# Changing an antibody against a cyanobacterial DUF1830 protein

The target was a DUF1830 domain-containing protein from Cyanobacteriota, possibly just one domain of it.

Target sequence: MTSILCYYSNQSRLIQQIRLQTNPHSSLDRIVFPGEKFIFEALPEGLLEIYTYTATGLQLLQTIACEQLQVLQRYSAELET

Starting antibody Fv: VH: QITLKESGPTLVKPTQTLTLTCSFSGFSLSTGYYGVGWIRQPPGKALEWLALIYHNDNTQHTTSLKTRLTISKDTSKNQVVLTMTNMDPVDTATYYCARKIIGGRDSGNGFDIWGQGTTVTVSS VL: ELVLTQPPSVSAAPGQKVTISCSGSSSNIGLFNVSWYQQLPGTAPKLLIYDNNKRPSGIPDRFSGSKSGTSATLGITGLQTGDEADYYCGTLDEDRAANVFGGGTELTVL

Backbone model:
């Protein structure tokens, strides 16, 4: 399967930790500060995990389909410039 | 064609452990597009989310009940199991399992298909 | 304390319009899309609206949703007696790392 280019932005006021298993031998694990943007490659079936800190510590907040984070490119417009 | 059905005991005694099974068909947890969650509703009261499991075995639990809840799955049987320890009469409710669509950050994914529910009474 | 606040009840005559509010905060409705569920008497909830304003297949267009700031609204036009039900909003809350539901609104068609 071909990797896709993905975009994630932490739109909250809280620090997040994002995790993704990209294949059996590699993974993504980073801290993302409020307002920070991150571009990464993933398989379409990849699941990006969003963790946040609560009163009881680091907790899984959300699981996101990487397919839903795919960046669209403007091929024709870029060629003319 | 998509169905979920809850099964388990309808009566438990205080302090006992409740085990509920959600059997589903028409979709699979092997593909990563869906999760399965549990929601309960005490008689005449509002919905309360309890737990959720994804295809990769990541789980979420409502914080107030986290130490009492365990959620697991058997993908080969299309089943999700909820275990709740130390039952109390206030846990008397109808328990639903429901499918969640995994979406993007904003593009939500509510619980799109629900089982019929199973009523559990906790009484001495 | 409820995370998402809904009026306990609303009523209107057949054929009329009603709105049901869902008030949240910057940690939930302010960040995440809202879903709405209909629960007819004695039945399981059914998804009515997702992604703030989208209808699943089979839901008529007289049901509508919207979101502004930290609040969401369900609109129902052309009320029918079959619309008598409890209605719940739902979303994600980042402070609790949890899925949350509103307290529910009982709709009566008079």
């Amino acid at each position: 399967m071909t990797s896709i280019l993905c975009y994630y932005s932490n739109q909250s006021r809280l620090i997040q930790q994002i995790r993704l298993q990209t294949n059996p031998h590699s993974s993504l694990d980073r801290i993302v500060f409020p307002g920070e943007k991150f571009i990464f490659e993933a398989l379409p079936e990849g699941l990006l995990e969003i963790y946040t800190y609560t009163a009881t510590g680091l907790q899984l907040l959300q699981t996101i389909a990487c397919e839903q984070l795919q960046v669209l490119q403007r091929y024709s417009a870029e060629l003319e410039t | 064609q998509i169905t979920l059905k809850e099964s388990g005991p309808t009566l438990v005694k205080p302090t006992q452990t409740l085990t509920l099974t959600c059997s589903f068909s028409g979709f699979s947890l092997s593909t990563g597009y869906y999760g399965v969650g549990w929601i309960r509703q005490p008689p005449g009261k509002a919905l309360e989310w309890l737990a959720l499991i994804y295809h990769n075995d990541n789980t979420q639990h409502t914080t107030s009940l986290k130490t009492r809840l365990t959620i697991s799955k058997d993908t080969s049987k299309n089943q999700v199991v909820l275990t709740m320890t130390n039952m109390d009469p206030v846990d008397t409710a109808t328990y639903y399992c429901a499918r969640k669509i995994i979406g993007g950050r904003d593009s939500g994914n509510g619980f799109d298909i629900w089982g019929q529910g199973t009523t559990v009474t906790v009484s001495s | 304390e409820l995370v998402l606040t809904q009026p306990p009840s609303v009523s209107a005559a057949p054929g009329q319009k009603v709105t049901i509010s869902c008030s949240g905060s910057s940690s939930n409705i302010g960040l995440f899309n809202v879903s709405w569920y209909q629960q007819l008497p004695g039945t399981a909830p059914k998804l009515l609206i997702y992604d703030n304003n989208k209808r699943p297949s089979g839901i008529p267009d007289r049901f509508s949703g919207s979101k502004s700031g930290t609040s969401a609204t369900l609109g129902i036009t052309g009320l029918q007696t079959g619309d008598e039900a409890d209605y719940y909003c739902g979303t994600l809350d980042e402070d609790r790392a949890a899925n949350v539901f509103g307290g529910g609104t009982e709709l009566t068609v008079l």

Every structure and outcome here was computed, and none has been tested in the lab. H: and L: mark the antibody's heavy and light chains, and target residues have no prefix. Numbering is sequential along each chain.

The starting design sat along the target strand running from Q59 to A65. In CDR-H2, H:N56 and H:N58 hydrogen-bonded to E49, and H:Q60 to the backbone of L60 and L61. In CDR-H3, H:I102 lay across T63, I64 and A65, H:G103 paired with the backbone of A65, and H:R105 reached Q11. The light chain met S12, L14, Q59, L61 and Q62. Each variant was compared with its parent, the best design up to that point.

Variant 1. H:N56->S/L:E94->R shortened an asparagine bonded to E49 and reversed the charge of a glutamate that bonded to S12 and rested against L14 and L61. What followed for predicted binding was a large impairment. No reliable pose emerged. Serine may have fallen short of E49, and arginine may have been repelled by the nearby R13.

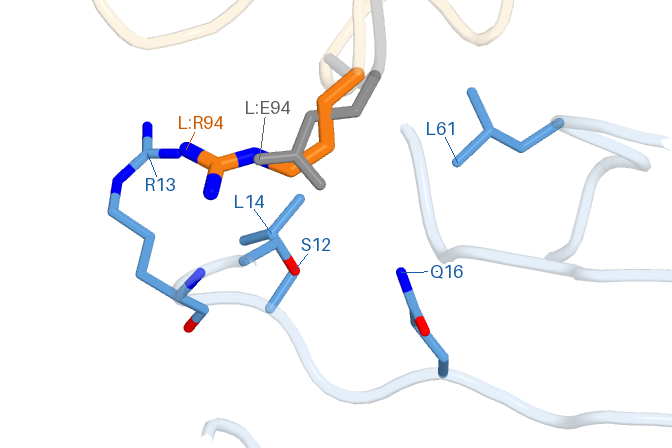
L:E94->R overlaid on the parent's pose near S12, R13, L14 and L61, with the old side chain gray, the new one orange and the target blue. These views use one predicted model apiece and draw its polar contacts as dashes; the text counts only contacts that most of the models share.

Variant 2. H:N58->D/L:E94->R repeated that charge reversal beside S12 and replaced an asparagine that bonded to E49 and leaned on L60. In terms of predicted binding, this was a long step backward from the parent. The antibody could not be placed with confidence. Aspartate would put one negative charge beside another at E49, though the arginine shared with variant 1 might explain both losses.

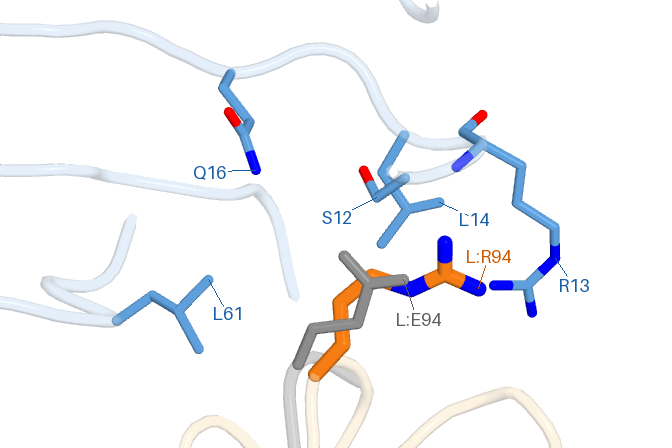
L:E94->R overlaid on the parent's pose, with S12, R13, L14 and L61.

Variant 3. H:R105->P/L:A97->G removed an arginine that held Q11, lay against I64 and bonded through its backbone to Q62, along with a methyl group touching Q59. The thing to know about this pair is that it greatly weakened the modelled interaction. Its pose was uncertain. Proline lacks arginine's reach and constrains the backbone, so it may have distorted CDR-H3.

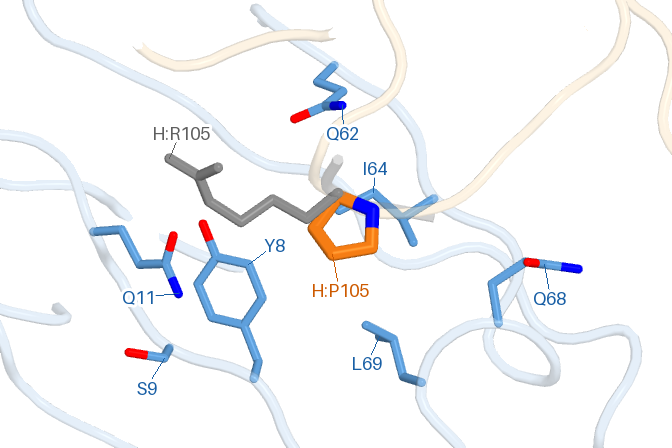
H:R105->P with Y8, Q11, Q62 and I64.

Variant 4. H:Q60->Y/H:D106->Y replaced the glutamine bonded to the backbone of L60 and L61, and an aspartate that grazed Q11. Predicted affinity fell sharply, leaving no trustworthy contacts to inspect. A glutamine amide can both donate and accept hydrogen bonds along a strand, in a geometry that tyrosine probably could not copy.

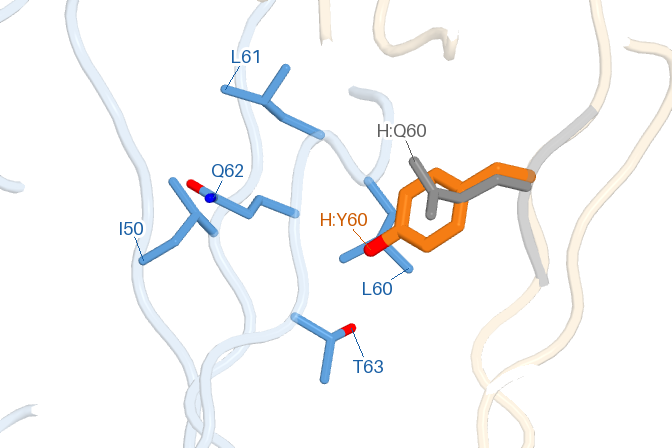
H:Q60->Y overlaid on the parent's pose beside L60, L61, Q62 and T63.

Variant 5. H:Q60->V/L:D93->I put branched hydrocarbons in place of the same glutamine and an aspartate that brushed L61. Swapping them in was predicted to leave a far weaker binder. No dependable pose was found. Valine's side chain cannot hydrogen-bond, so lost bonds to the strand could explain both this result and the previous one.

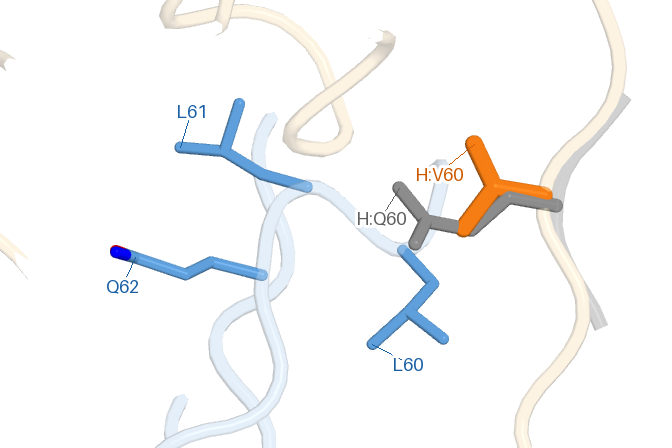
H:Q60->V overlaid on the parent's pose beside L60, L61 and Q62.

Variant 6. H:N58->A/L:R96->E trimmed the asparagine contacting E49 and L60 and reversed a charge in faint contact with T54. What followed was enhanced predicted binding, and this became the parent. The alanine only skimmed E49 and L60, the glutamate stayed marginal at T54, and H:I102 lost its packing against T63. These contacts did not explain the gain, but the H:N58 hydrogen bond was evidently dispensable.

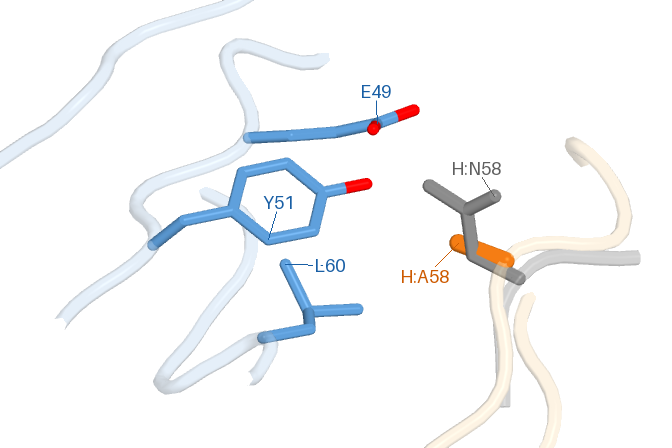
H:N58->A with E49, Y51 and L60.

Variant 7. H:Q60->F/H:R105->W placed aromatic rings at the strand-binding glutamine and at the arginine, which now lay against Y8, Q11 and I64. For predicted binding, this was a major step back. The model settled on no clear pose, plausibly because neither ring could reproduce the original hydrogen bonds.

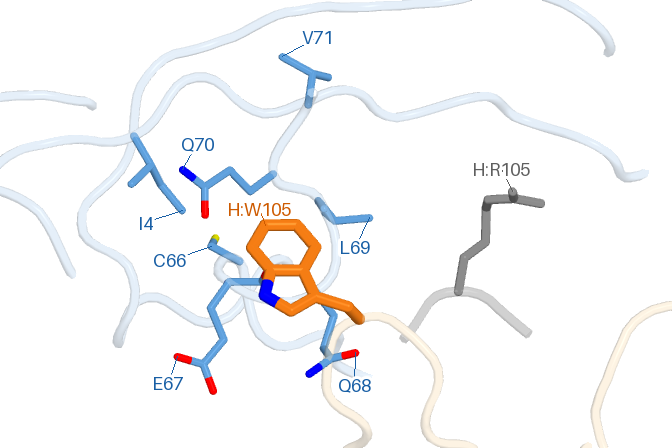
H:R105->W overlaid on the parent's pose, with I4, E67, Q68 and L69.

Variant 8. H:A58->W/H:I102->H enlarged the alanine near E49 and L60 and replaced an isoleucine nestled against L47, I64 and A65. The pair severely weakened the computed interaction, and the placement became unreliable. Tryptophan may have crowded CDR-H2, while polar histidine probably suited the hydrophobic patch poorly.

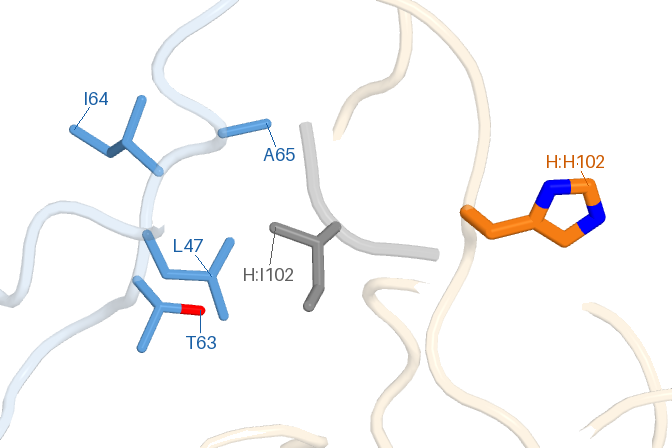
H:I102->H overlaid on the parent's pose at L47, T63, I64 and A65.

Variant 9. H:R105->S/L:D95->N shortened the arginine spanning Y8, Q11 and I64 and neutralized an aspartate salt-bridged to R13. Predicted affinity dropped steeply. Serine made only glancing contact with Y8, Q62 and I64, as did asparagine with L14 and T54. The lost packing, Q11 bond and salt bridge could all have contributed.

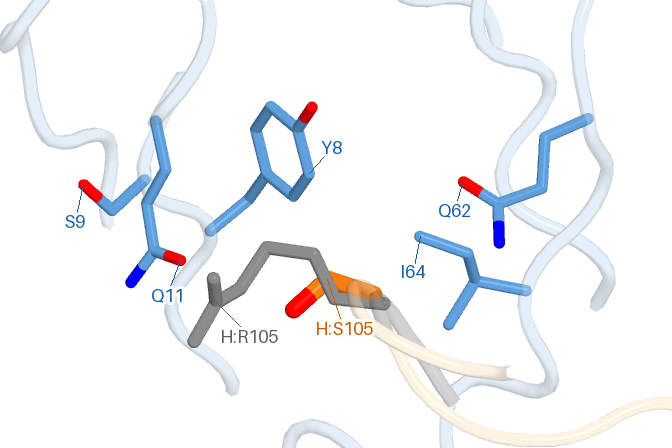
H:R105->S with Y8, Q11, Q62 and I64.

Variant 10. H:R105->S/H:S107->N cut back the same arginine and enlarged a serine lightly touching Q62. Swapping these in left a much weaker binder in the prediction, with no convincing pose. Since L:D95 was intact this time, losing the arginine looked like the common cause, although that change was never tested alone.

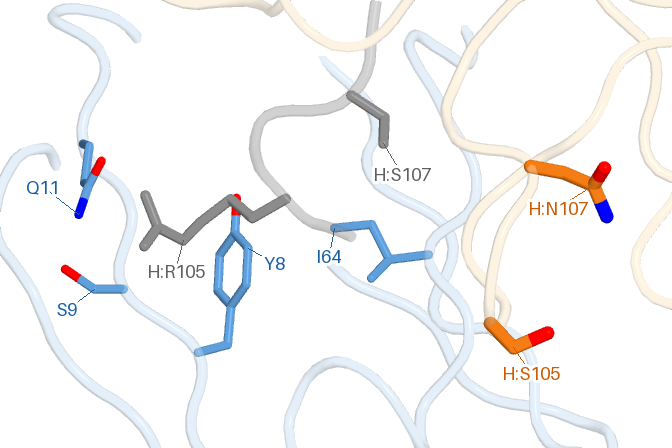
H:R105->S/H:S107->N overlaid on the parent's pose near Y8, S9, Q11 and I64.

Variant 11. H:G103->V/L:D95->E added a side chain to the glycine paired with A65 and lengthened the aspartate facing R13. The result was badly impaired predicted binding. The new contacts could not be read reliably. Glutamate kept the charge, so suspicion fell more on valine, which disfavors some backbone angles that glycine allows.

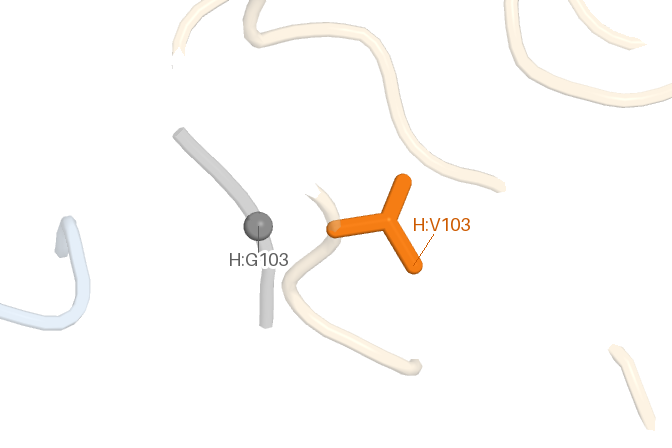
H:G103->V overlaid on the parent's pose, with no target residue near enough to draw.

Variant 12. H:Y33->W/H:H55->V changed a CDR-H1 tyrosine resting on E45 and a histidine resting on L47. In terms of predicted binding, this improved on the parent, and both changes were carried forward. Tryptophan lay against A65 and E67, valine kept the L47 contact, and H:G104 and H:S107 gained backbone hydrogen bonds to Q62. The broader ring and a nonpolar partner for leucine may together have seated CDR-H3 better.

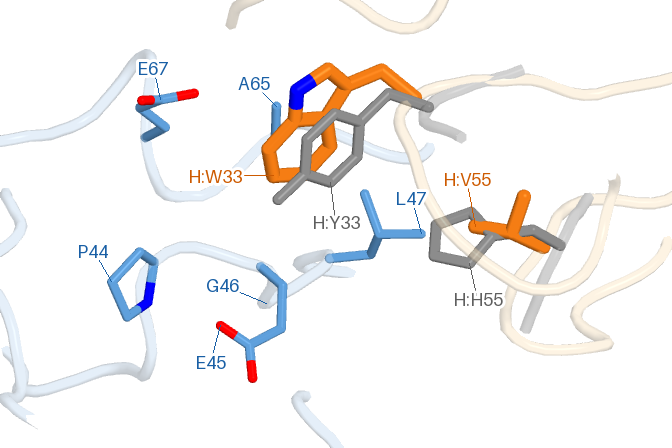
H:Y33->W/H:H55->V with E45, L47, A65 and E67.

Variant 13. H:R105->Y/H:S107->D replaced the arginine bonded to Q11 and the serine newly bonded to Q62. The point to take from this pair is that it weakened the modelled interaction. Tyrosine kept the packing against Q11 and the backbone bond to Q62, but lost Y8, I64 and the Q11 hydrogen bond. The bonds from H:G104 and position H:107 to Q62 also disappeared. Tyrosine seemed to do only part of arginine's job.

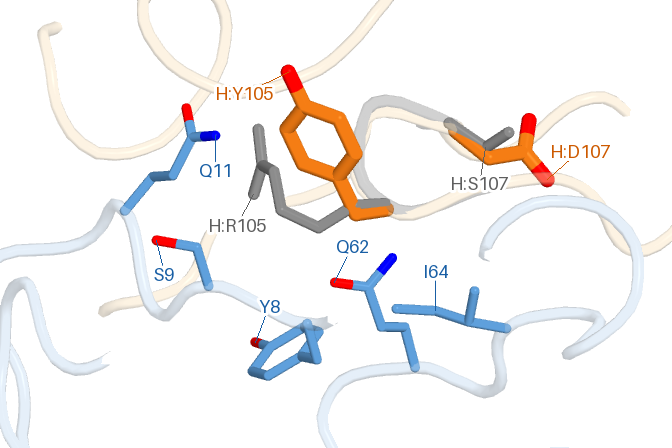
H:R105->Y/H:S107->D with Y8, Q11, Q62 and I64.

Variant 14. L:F32->T/L:E94->S shrank a phenylalanine grazing L61 and Q62, and the glutamate contacting S12, L14 and L61. Predicted affinity decreased. Threonine made no consistent contact, serine kept only L61, and the heavy chain lost some packing at E67, L47 and E49. New light-chain contacts with Q11 and L61, and a salt bridge from L:D95 to R13, apparently did not compensate.

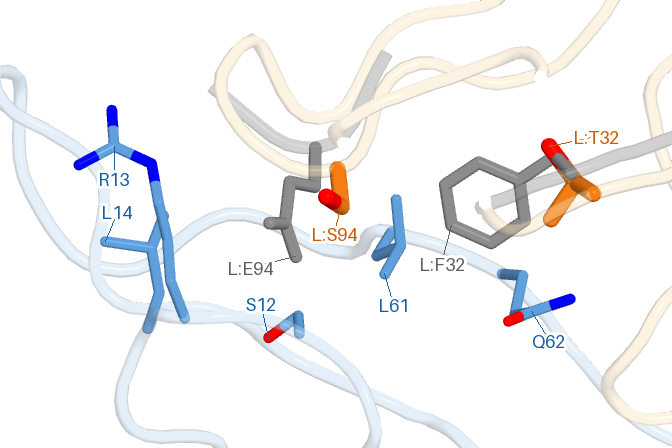
L:F32->T/L:E94->S with S12, R13, L14, L61 and Q62.

Variant 15. H:Q60->L/H:G103->V altered residues that bonded to the target's backbone, the first at L60 and L61 and the second at A65. The swap was expected to leave a far weaker binder, and it gave no credible pose. Leucine is close to glutamine in size but lacks its amide, while valine may again have strained the loop.

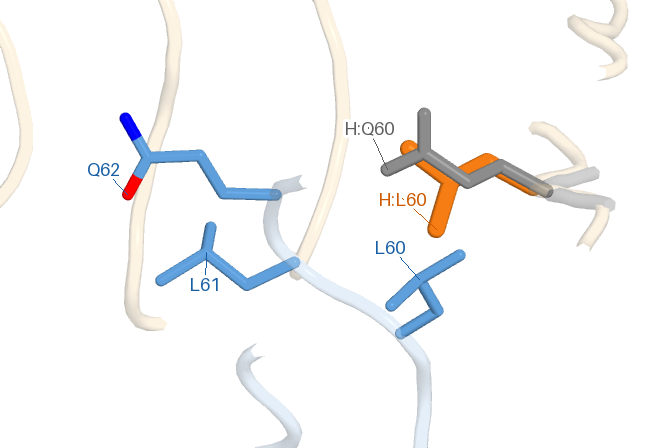
H:Q60->L overlaid on the parent's pose beside L60, L61 and Q62.

Variant 16. H:G103->I/H:S107->N enlarged the glycine paired with A65 and the serine bonded to Q62. A large loss of predicted binding followed. Isoleucine touched Q68 but lost the A65 bond, and asparagine had no stable partner. H:I102 let go of A65, H:G104 lost its Q62 bond and H:R105 left Y8, suggesting that the added bulk had displaced CDR-H3.

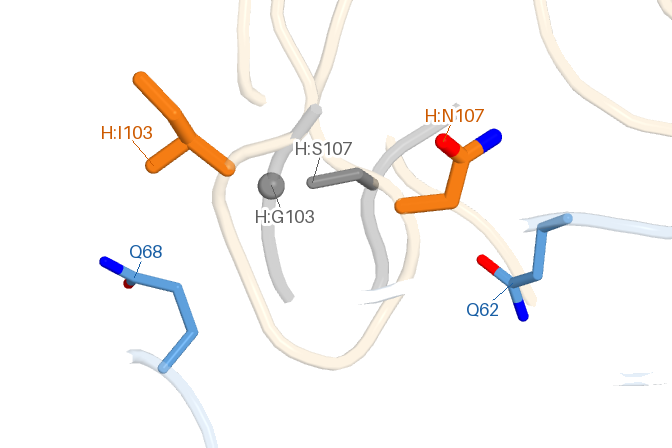
H:G103->I/H:S107->N with Q62 and Q68.

The best design was variant 12, carrying H:Y33->W/H:H55->V/H:N58->A/L:R96->E. It had a confidently modelled interface and was predicted to bind far better than the starting antibody.

Final design: VH: QITLKESGPTLVKPTQTLTLTCSFSGFSLSTGWYGVGWIRQPPGKALEWLALIYVNDATQHTTSLKTRLTISKDTSKNQVVLTMTNMDPVDTATYYCARKIIGGRDSGNGFDIWGQGTTVTVSS VL: ELVLTQPPSVSAAPGQKVTISCSGSSSNIGLFNVSWYQQLPGTAPKLLIYDNNKRPSGIPDRFSGSKSGTSATLGITGLQTGDEADYYCGTLDEDEAANVFGGGTELTVL

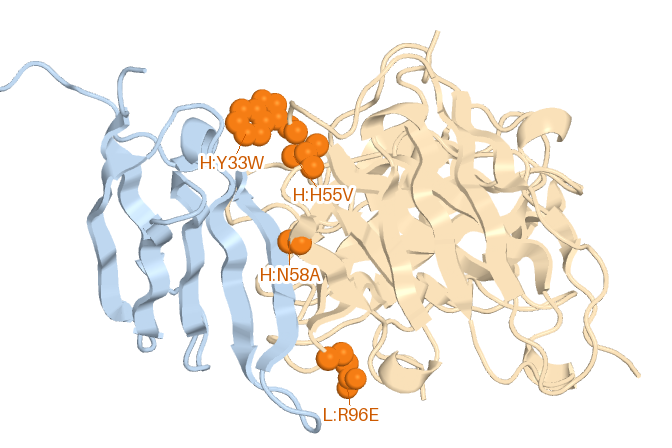
The whole final complex, with the target pale blue, the antibody pale orange and the changed side chains as orange spheres.

For this target, the predictions favored hydrogen bonds along the strand from Q59 to A65, backed by nonpolar packing. That meant an amide at H:Q60 for the backbone of L60 and L61, glycine at H:G103 to pair with A65, and a hydrophobic H:I102 over L47 and I64. Beside the strand, they favored long, charged side chains that both pack and hydrogen-bond: H:R105 at Q11 and L:E94 at S12. The broad ring of H:W33 with the nonpolar H:V55 did well, as did the small H:A58 with L:E96.

Changes always came in pairs, so each single-position preference is an inference. With that limit, the predictions argued against aromatic or aliphatic replacements for H:Q60, branched residues at H:G103, giving up H:R105, and shortening L:E94 or reversing its charge.